The site on nuclear transport factor 2 poses a mixed chemical problem: aromatic and aliphatic side chains on its strands and loops lie beside charged groups, polar side chains and exposed backbone. A binder that covers the nonpolar surface must also accommodate these polar neighbours. Here a 66-residue minibinder meets the site with two helices, and each mutant is made from the running best and compared with it. All structures, and all reported gains, losses and neutral effects, are computational estimates rather than measurements.

Target sequence: MAANFQEVASQFVPFYYNTFDTNREGLASLYRDTSMLTYESASVMGVAAIVDKLTNLSFQNVKHETNTIDPMPGFGDSGVLIQVTGFIIVDGDEAQPFKFAQTFHLVQEPGTGSFYVSHDIFKLIF

Starting binder sequence: QNVDFTAEEERALSYFRRKYQRYIRAARRRGDAALAREYRRRFKRKARTYLRLFLGYTDDELSFLQ

The predicted pose of the binder on its target:
Amino acid sequence: MAANFQEVASQFVPFYYNTFDTNREGLASLYRDTSMLTYESASVMGVAAIVDKLTNLSFQNVKHETNTIDPMPGFGDSGVLIQVTGFIIVDGDEAQPFKFAQTFHLVQEPGTGSFYVSHDIFKLIF
Amino acid sequence: QNVDFTAEEERALSYFRRKYQRYIRAARRRGDAALAREYRRRFKRKARTYLRLFLGYTDDELSFLQ
Repeated sequence: MAANFQEVASQFVPFYYNTFDTNREGLASLYRDTSMLTYESASVMGVAAIVDKLTNLSFQNVKHETNTIDPMPGFGDSGVLIQVTGFIIVDGDEAQPFKFAQTFHLVQEPGTGSFYVSHDIFKLIF
Repeated sequence: QNVDFTAEEERALSYFRRKYQRYIRAARRRGDAALAREYRRRFKRKARTYLRLFLGYTDDELSFLQ
């Protein structure tokens, strides 16, 4: 029942970016009304606002490539903190990637054992 | 039209501008006008992608990046 933070991160991160890159509306299941996203210094809270923010990013095509994934135990009994670094290819322009860092804090739901994102911080790196 | 970029956005744009200006100057020193034009196009695309696609600025707001 105790979370294996390494295993959790190794399953979560690919799922997150595959869903983001193919069907961003599918990310809704990973957030809750108490979840908060800070995206390039703009903060929103709750599933509706978070999904609206992410779906209004006007990429025609996007591909996240992860370079590093660093998990550790997060806050509380079940928290998992994950820092990801990588780059984003926008609209197939492989010559001009955008470097990013993203931090997830995951919390395990009582009863089901499923993880959701309680906090999410995304930043482009230059 | 006036666009008020945040300090962070201004730093990113300044970084893009300095980087590509170095490449353009080097291409011009070699007499490679085609490469210099290509680097100008890359600068504009990078800056517009950053502001438009990640930050939500409109094409009208970004017309100065011509």

With R45P, in the binder's second helix, computed binding goes down sharply. Arg45 lies against target Asp93 and forms a salt bridge with it, whereas the mutant cannot be placed reliably on the target. Proline removes the positive charge and a backbone hydrogen-bond donor, so it probably disturbs both the ion pair and the helix.

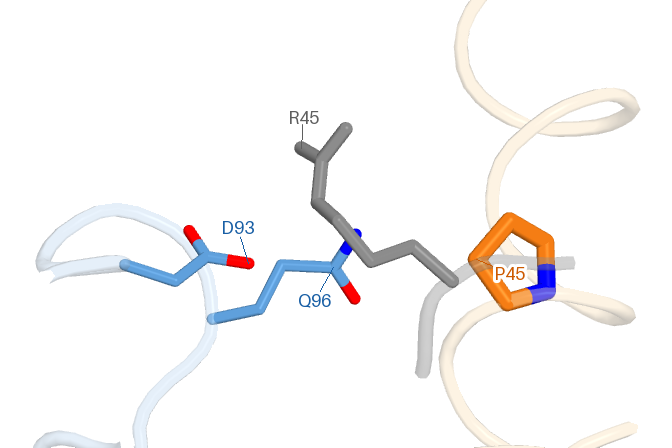
R45P is shown near target Asp93 and Gln96, with the old side chain in gray, the new one in orange and target residues in blue. Each close-up shows one of several predicted models, with close polar atoms joined by dashes; the description keeps to bonds found in a majority of the models.

T49F, a turn further along that helix, is far inferior by the score. Thr49 rests on target Val90 and Phe98, and no dependable bound arrangement emerges with phenylalanine. Although these neighbours are nonpolar, the space beside them appears too small for a ring.

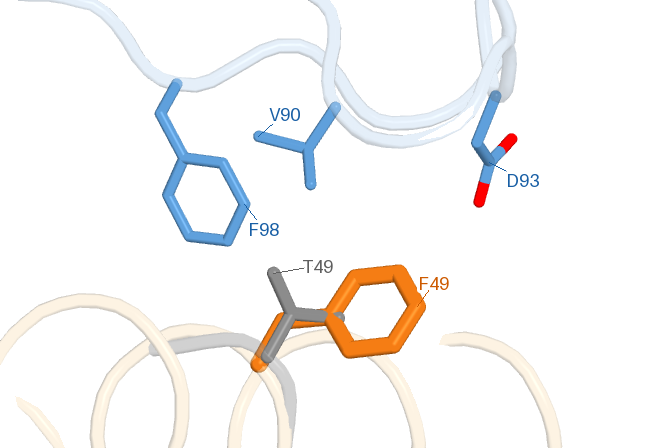
T49F is shown with target Val90, Asp93 and Phe98.

F54W, also in the second helix, lowers computed binding. Phe54 sits in a hydrophobic cluster formed by target Tyr39, Phe59, Ile88, Val90, Phe98 and Leu124. The placement of the tryptophan mutant is uncertain, which suggests that the larger ring system fits poorly despite being aromatic.

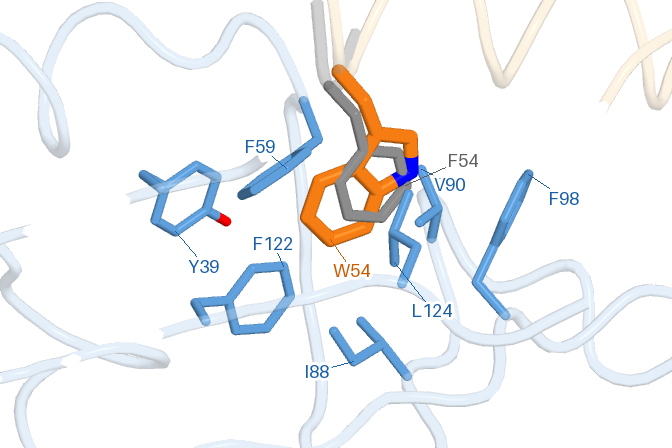
F54W appears among target Tyr39, Phe59, Ile88, Val90, Phe98, Phe122 and Leu124.

In the first helix, Y15Q leaves computed binding essentially unchanged. Glutamine lies against target Phe126 as tyrosine does, so this contact does not seem to require a ring. Elsewhere, binder Arg42 and Arg45 lose their packing against target Gln96 and Asp93, respectively. The mutation is not kept.

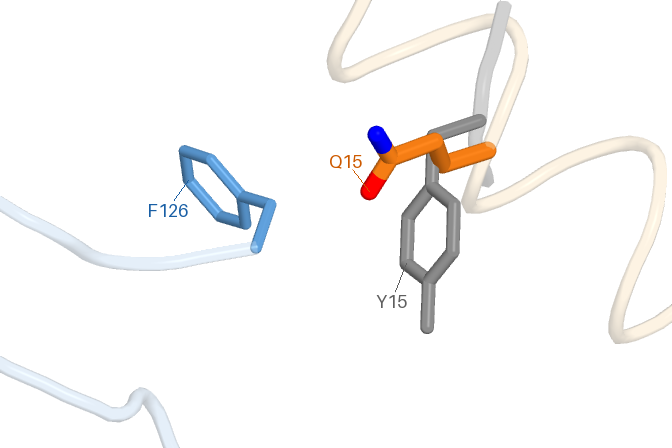
Y15Q is drawn beside target Phe126.

Computed binding goes down with Y50D in the second helix. Tyr50 spans target Phe98, Leu124 and Phe126, while the aspartate mutant has no well-defined position on the target. A short carboxylate presumably covers little of this nonpolar patch and is costly to strip of water.

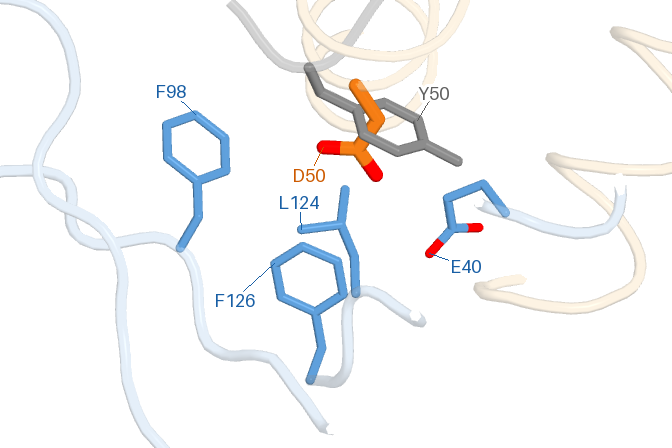
Y50D is shown with target Glu40, Phe98, Leu124 and Phe126.

The first-helix mutant F16I is superior by the score and becomes the running best. Both phenylalanine and isoleucine touch target Phe126, so the contacts alone do not explain the gain. The smaller, branched side chain may simply fit more comfortably against the target's ring.

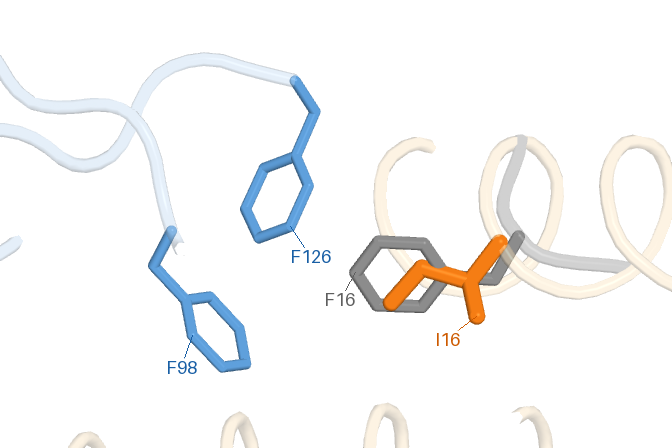
F16I appears next to target Phe98 and Phe126.

On the F16I background, R45Y brings a large fall in computed binding. Tyrosine cannot reproduce the salt bridge from Arg45 to target Asp93, and the modelled complex is unreliable. Since tyrosine lacks proline's backbone constraint yet also fares badly, loss of the charge is a plausible cause common to both.

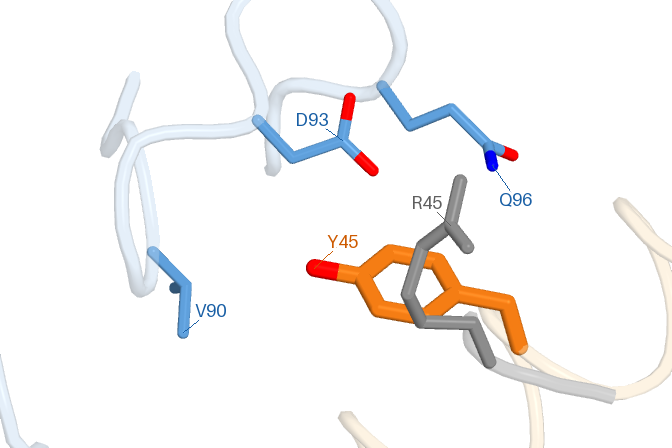
R45Y is drawn with target Val90, Asp93 and Gln96.

F54E is far inferior to the running best by the score. The phenyl ring that engages target Tyr39, Phe59 and their hydrophobic neighbours gives way to a carboxylate, and no convincing complex results. Burying a charge there, with target Glu40 nearby, probably adds to the cost of the lost packing.

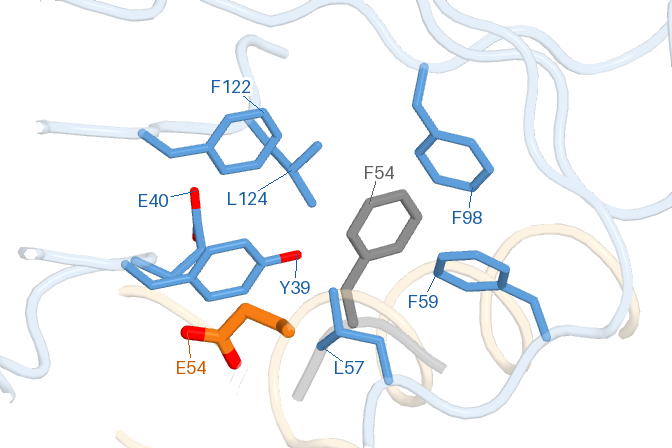
F54E is shown amid target Tyr39, Glu40, Leu57, Phe59, Phe98, Phe122 and Leu124.

With E8H in the first helix, computed binding goes down. Glu8 hydrogen-bonds to target Ser41 and forms a salt bridge with Lys123, although it lies near the like charge of Glu40. Histidine instead hydrogen-bonds to Glu40 and Lys123 and leans on the lysine, while binder Tyr50 gains a hydrogen bond to Glu40. These additions apparently fail to offset the missing salt bridge and the lost packing of binder Arg42 on target Gln96 and binder Phe54 on target Tyr39.

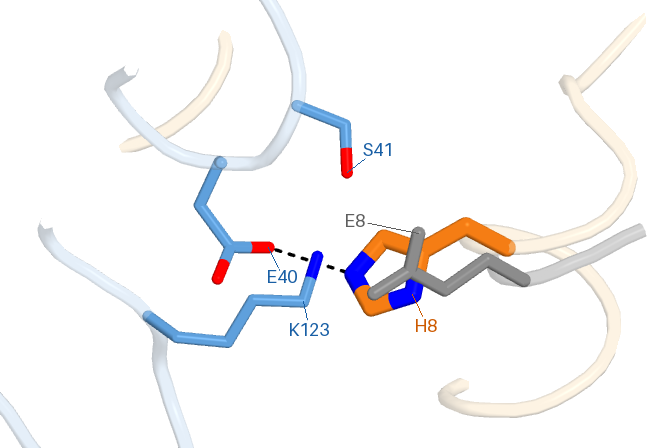
E8H appears with target Glu40, Ser41 and Lys123.

With R52K in the second helix, computed binding goes up, and the mutation joins F16I in the running best. Arginine and lysine both carry a positive charge, and each only grazes target Ser58. The contacts offer no explanation for the improvement.

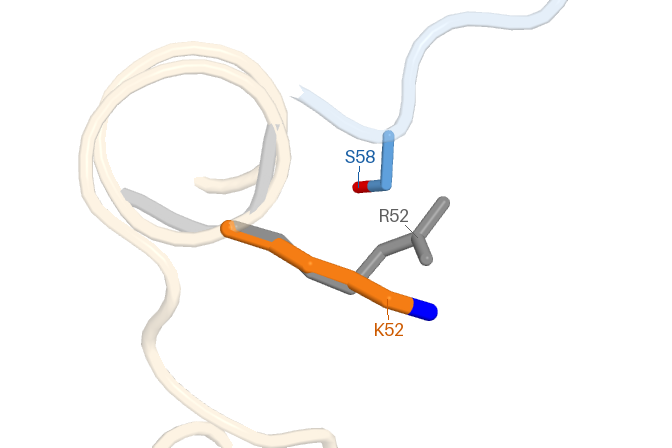
R52K is drawn beside target Ser58.

F54P, made on this double mutant, sends computed binding down steeply. Phe54 reaches into the target's hydrophobic cluster, whereas the proline mutant finds no trustworthy placement. Proline likely leaves much of that space empty while also distorting the end of the helix.

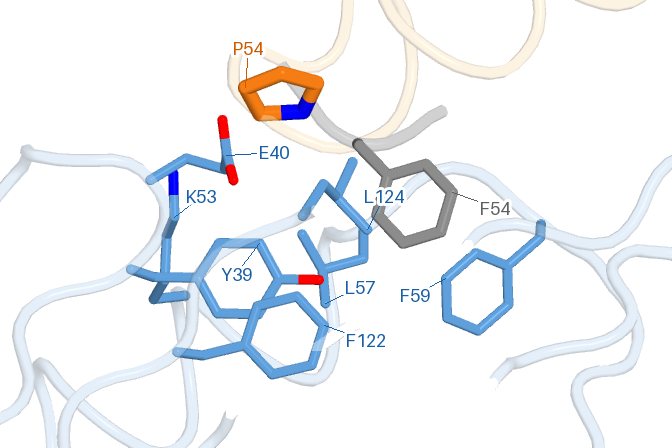
F54P is shown with nearby target residues, including Tyr39, Leu57, Phe59, Phe122 and Leu124.

At the same position, F54V is far inferior by the score. Valine remains nonpolar, but the ring's contacts with target Phe59, Phe98 and the surrounding residues give way to an uncertain complex. Hydrophobicity alone seems insufficient without the reach and flat shape of phenylalanine.

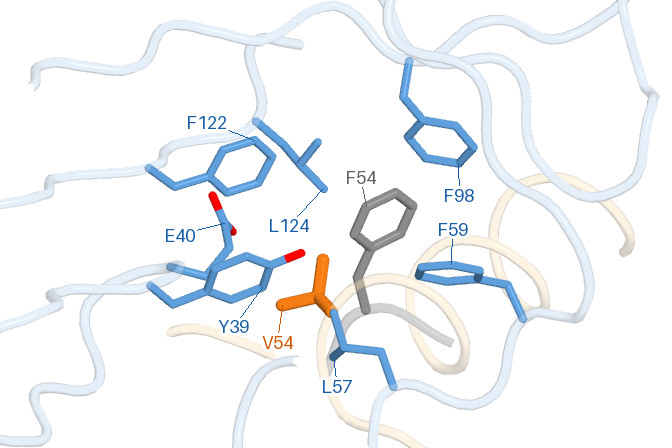
F54V appears among target Tyr39, Glu40, Leu57, Phe59, Phe98, Phe122 and Leu124.

The second-helix mutation K46V reduces computed binding. Lys46 lies along target Gln96 and Phe98 and hydrogen-bonds to the backbone of Pro97; valine keeps the packing but cannot make that bond. Binder Arg42 also loses its backbone hydrogen bond to Gln96, and binder Tyr50 its contact with Phe98. Lysine's long chain and polar tip may therefore help to seat the helix against this loop.

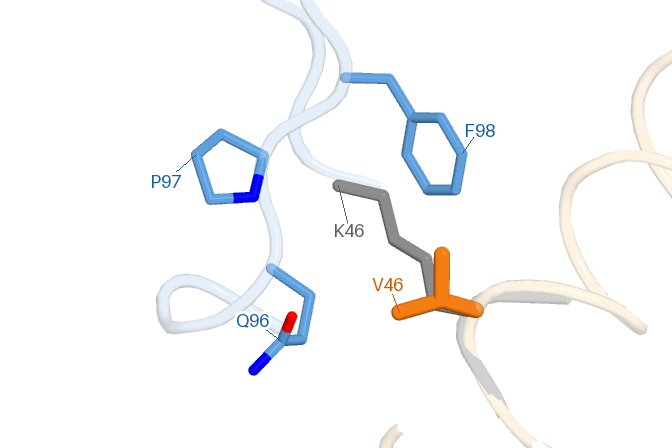
K46V is drawn with target Gln96, Pro97 and Phe98.

F54H is inferior by the score. Histidine gives up the hydrophobic contacts of Phe54 and instead touches and hydrogen-bonds to target Glu40. Binder Leu53 trades its packing on target Ser58 for Val90 and Phe98 and gains a backbone hydrogen bond to Tyr39, while binder Leu55 loses contact with Glu40. This rearrangement seems to compensate only partly for the missing phenyl ring.

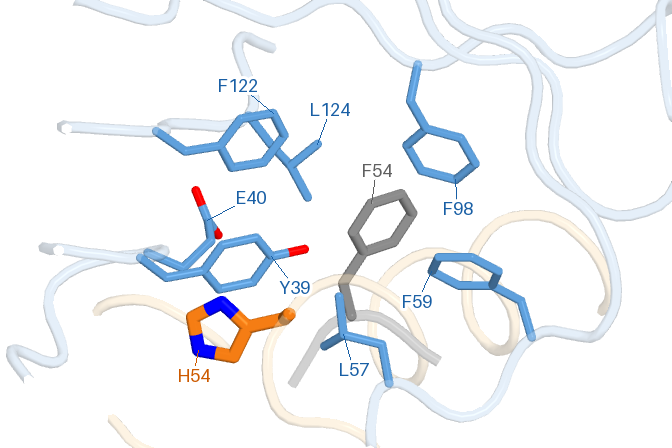
F54H is shown amid target Tyr39, Glu40, Leu57, Phe59, Phe98, Phe122 and Leu124.

Computed binding holds about level with R42S in the second helix, and the running best stays as it is. Serine loses arginine's packing against target Gln96 but preserves the backbone hydrogen bond, and binder Arg45 gains a hydrogen bond to the same glutamine. The Arg42 side chain thus appears replaceable.

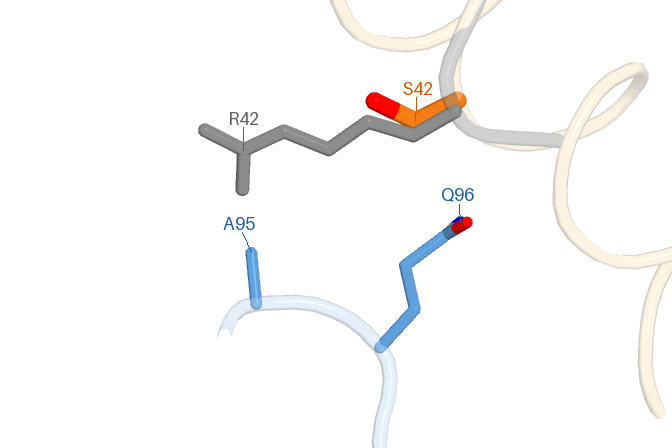
R42S appears next to target Ala95 and Gln96.

L55Y, late in the second helix, causes a large drop in computed binding. Leu55 rests against target Glu40, whereas the tyrosine mutant cannot be positioned with confidence. That modest contact hardly accounts for the size of the effect, though the longer, rigid side chain may crowd the interface.

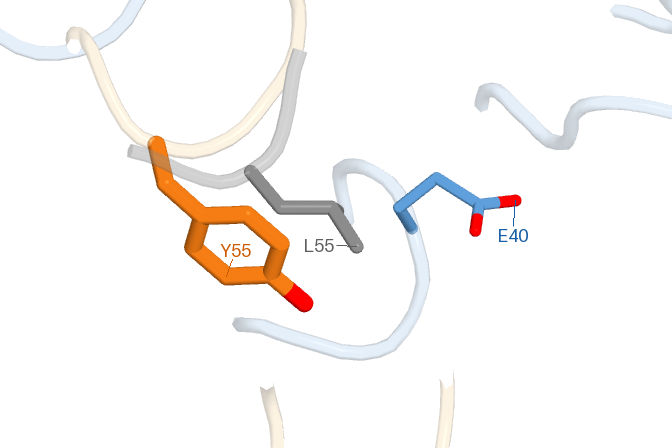
L55Y is drawn beside target Glu40.

By the score, T49L is far inferior to the running best. Leucine retains threonine's contact with target Phe98 but loses Val90, and binder Lys46 no longer lies against target Gln96. Together with T49F, this suggests that extra bulk here upsets the close approach of the helix.

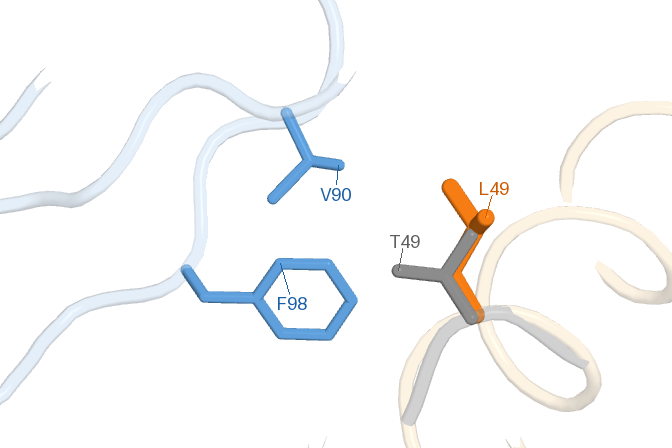
T49L is shown with target Val90 and Phe98.

L53G, in the second helix, raises computed binding and is kept. Glycine gives up leucine's packing on target Ser58 and Phe59 but preserves the backbone-to-backbone hydrogen bond with Ser58. Binder Lys52 now forms a backbone hydrogen bond to Ser58 as well. Removing the side chain may let the main chain settle more favorably against this loop.

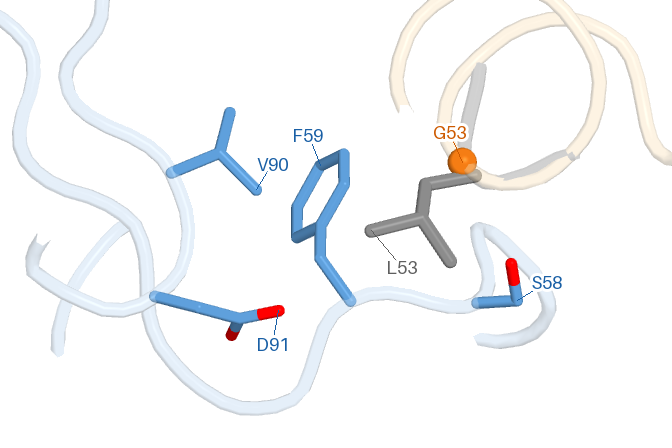
L53G appears with target Ser58, Phe59, Val90 and Asp91.

The best design overall is F16I/R52K/L53G, which is far superior to the start by the score and has a confidently predicted interface.

Final binder sequence: QNVDFTAEEERALSYIRRKYQRYIRAARRRGDAALAREYRRRFKRKARTYLKGFLGYTDDELSFLQ

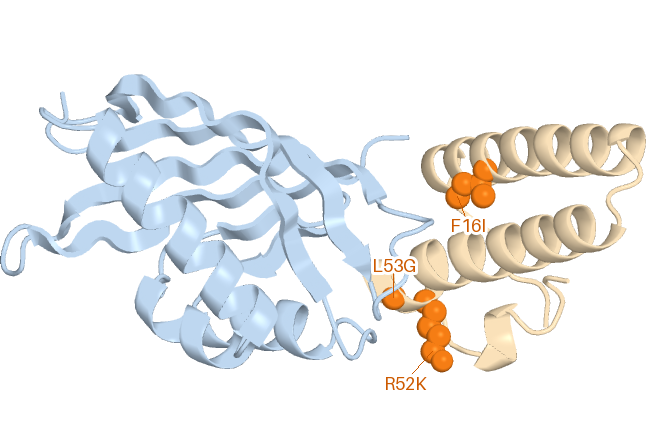
The final complex is shown with the target in pale blue, the binder in pale orange and the side chains that differ from the start as orange spheres.

For this target, the predictions favor a hydrophobic centre built on binder Phe54, which in the final model contacts target Tyr39, Phe59, Ile88, Val90, Phe98, Phe122 and Leu124. Tryptophan and histidine lower computed binding there, and glutamate, proline and valine lower it greatly. Beside this centre, the preferred binder residues are an aromatic Tyr50 over target Phe98, Leu124 and Phe126, a compact Thr49, and leucine rather than tyrosine at 55. Binder positions 12, 15 and 16 also cover target Phe126, with isoleucine preferred to phenylalanine at 16 and glutamine tolerated at 15.

Around that centre, the predictions favor matched polar partners: binder Glu8 for target Ser41 and Lys123, binder Arg45 for target Asp93, and binder Lys46 for the backbone of target Pro97. Lysine at binder position 52 and glycine at 53 are preferred where the main chain meets target Ser58, while position 42 accepts serine. The changes to avoid, by these estimates, are added bulk at 49 or 55, a carboxylate against the nonpolar patch, proline at the helical contact positions, and loss of the charged side chains at 8, 45 and 46.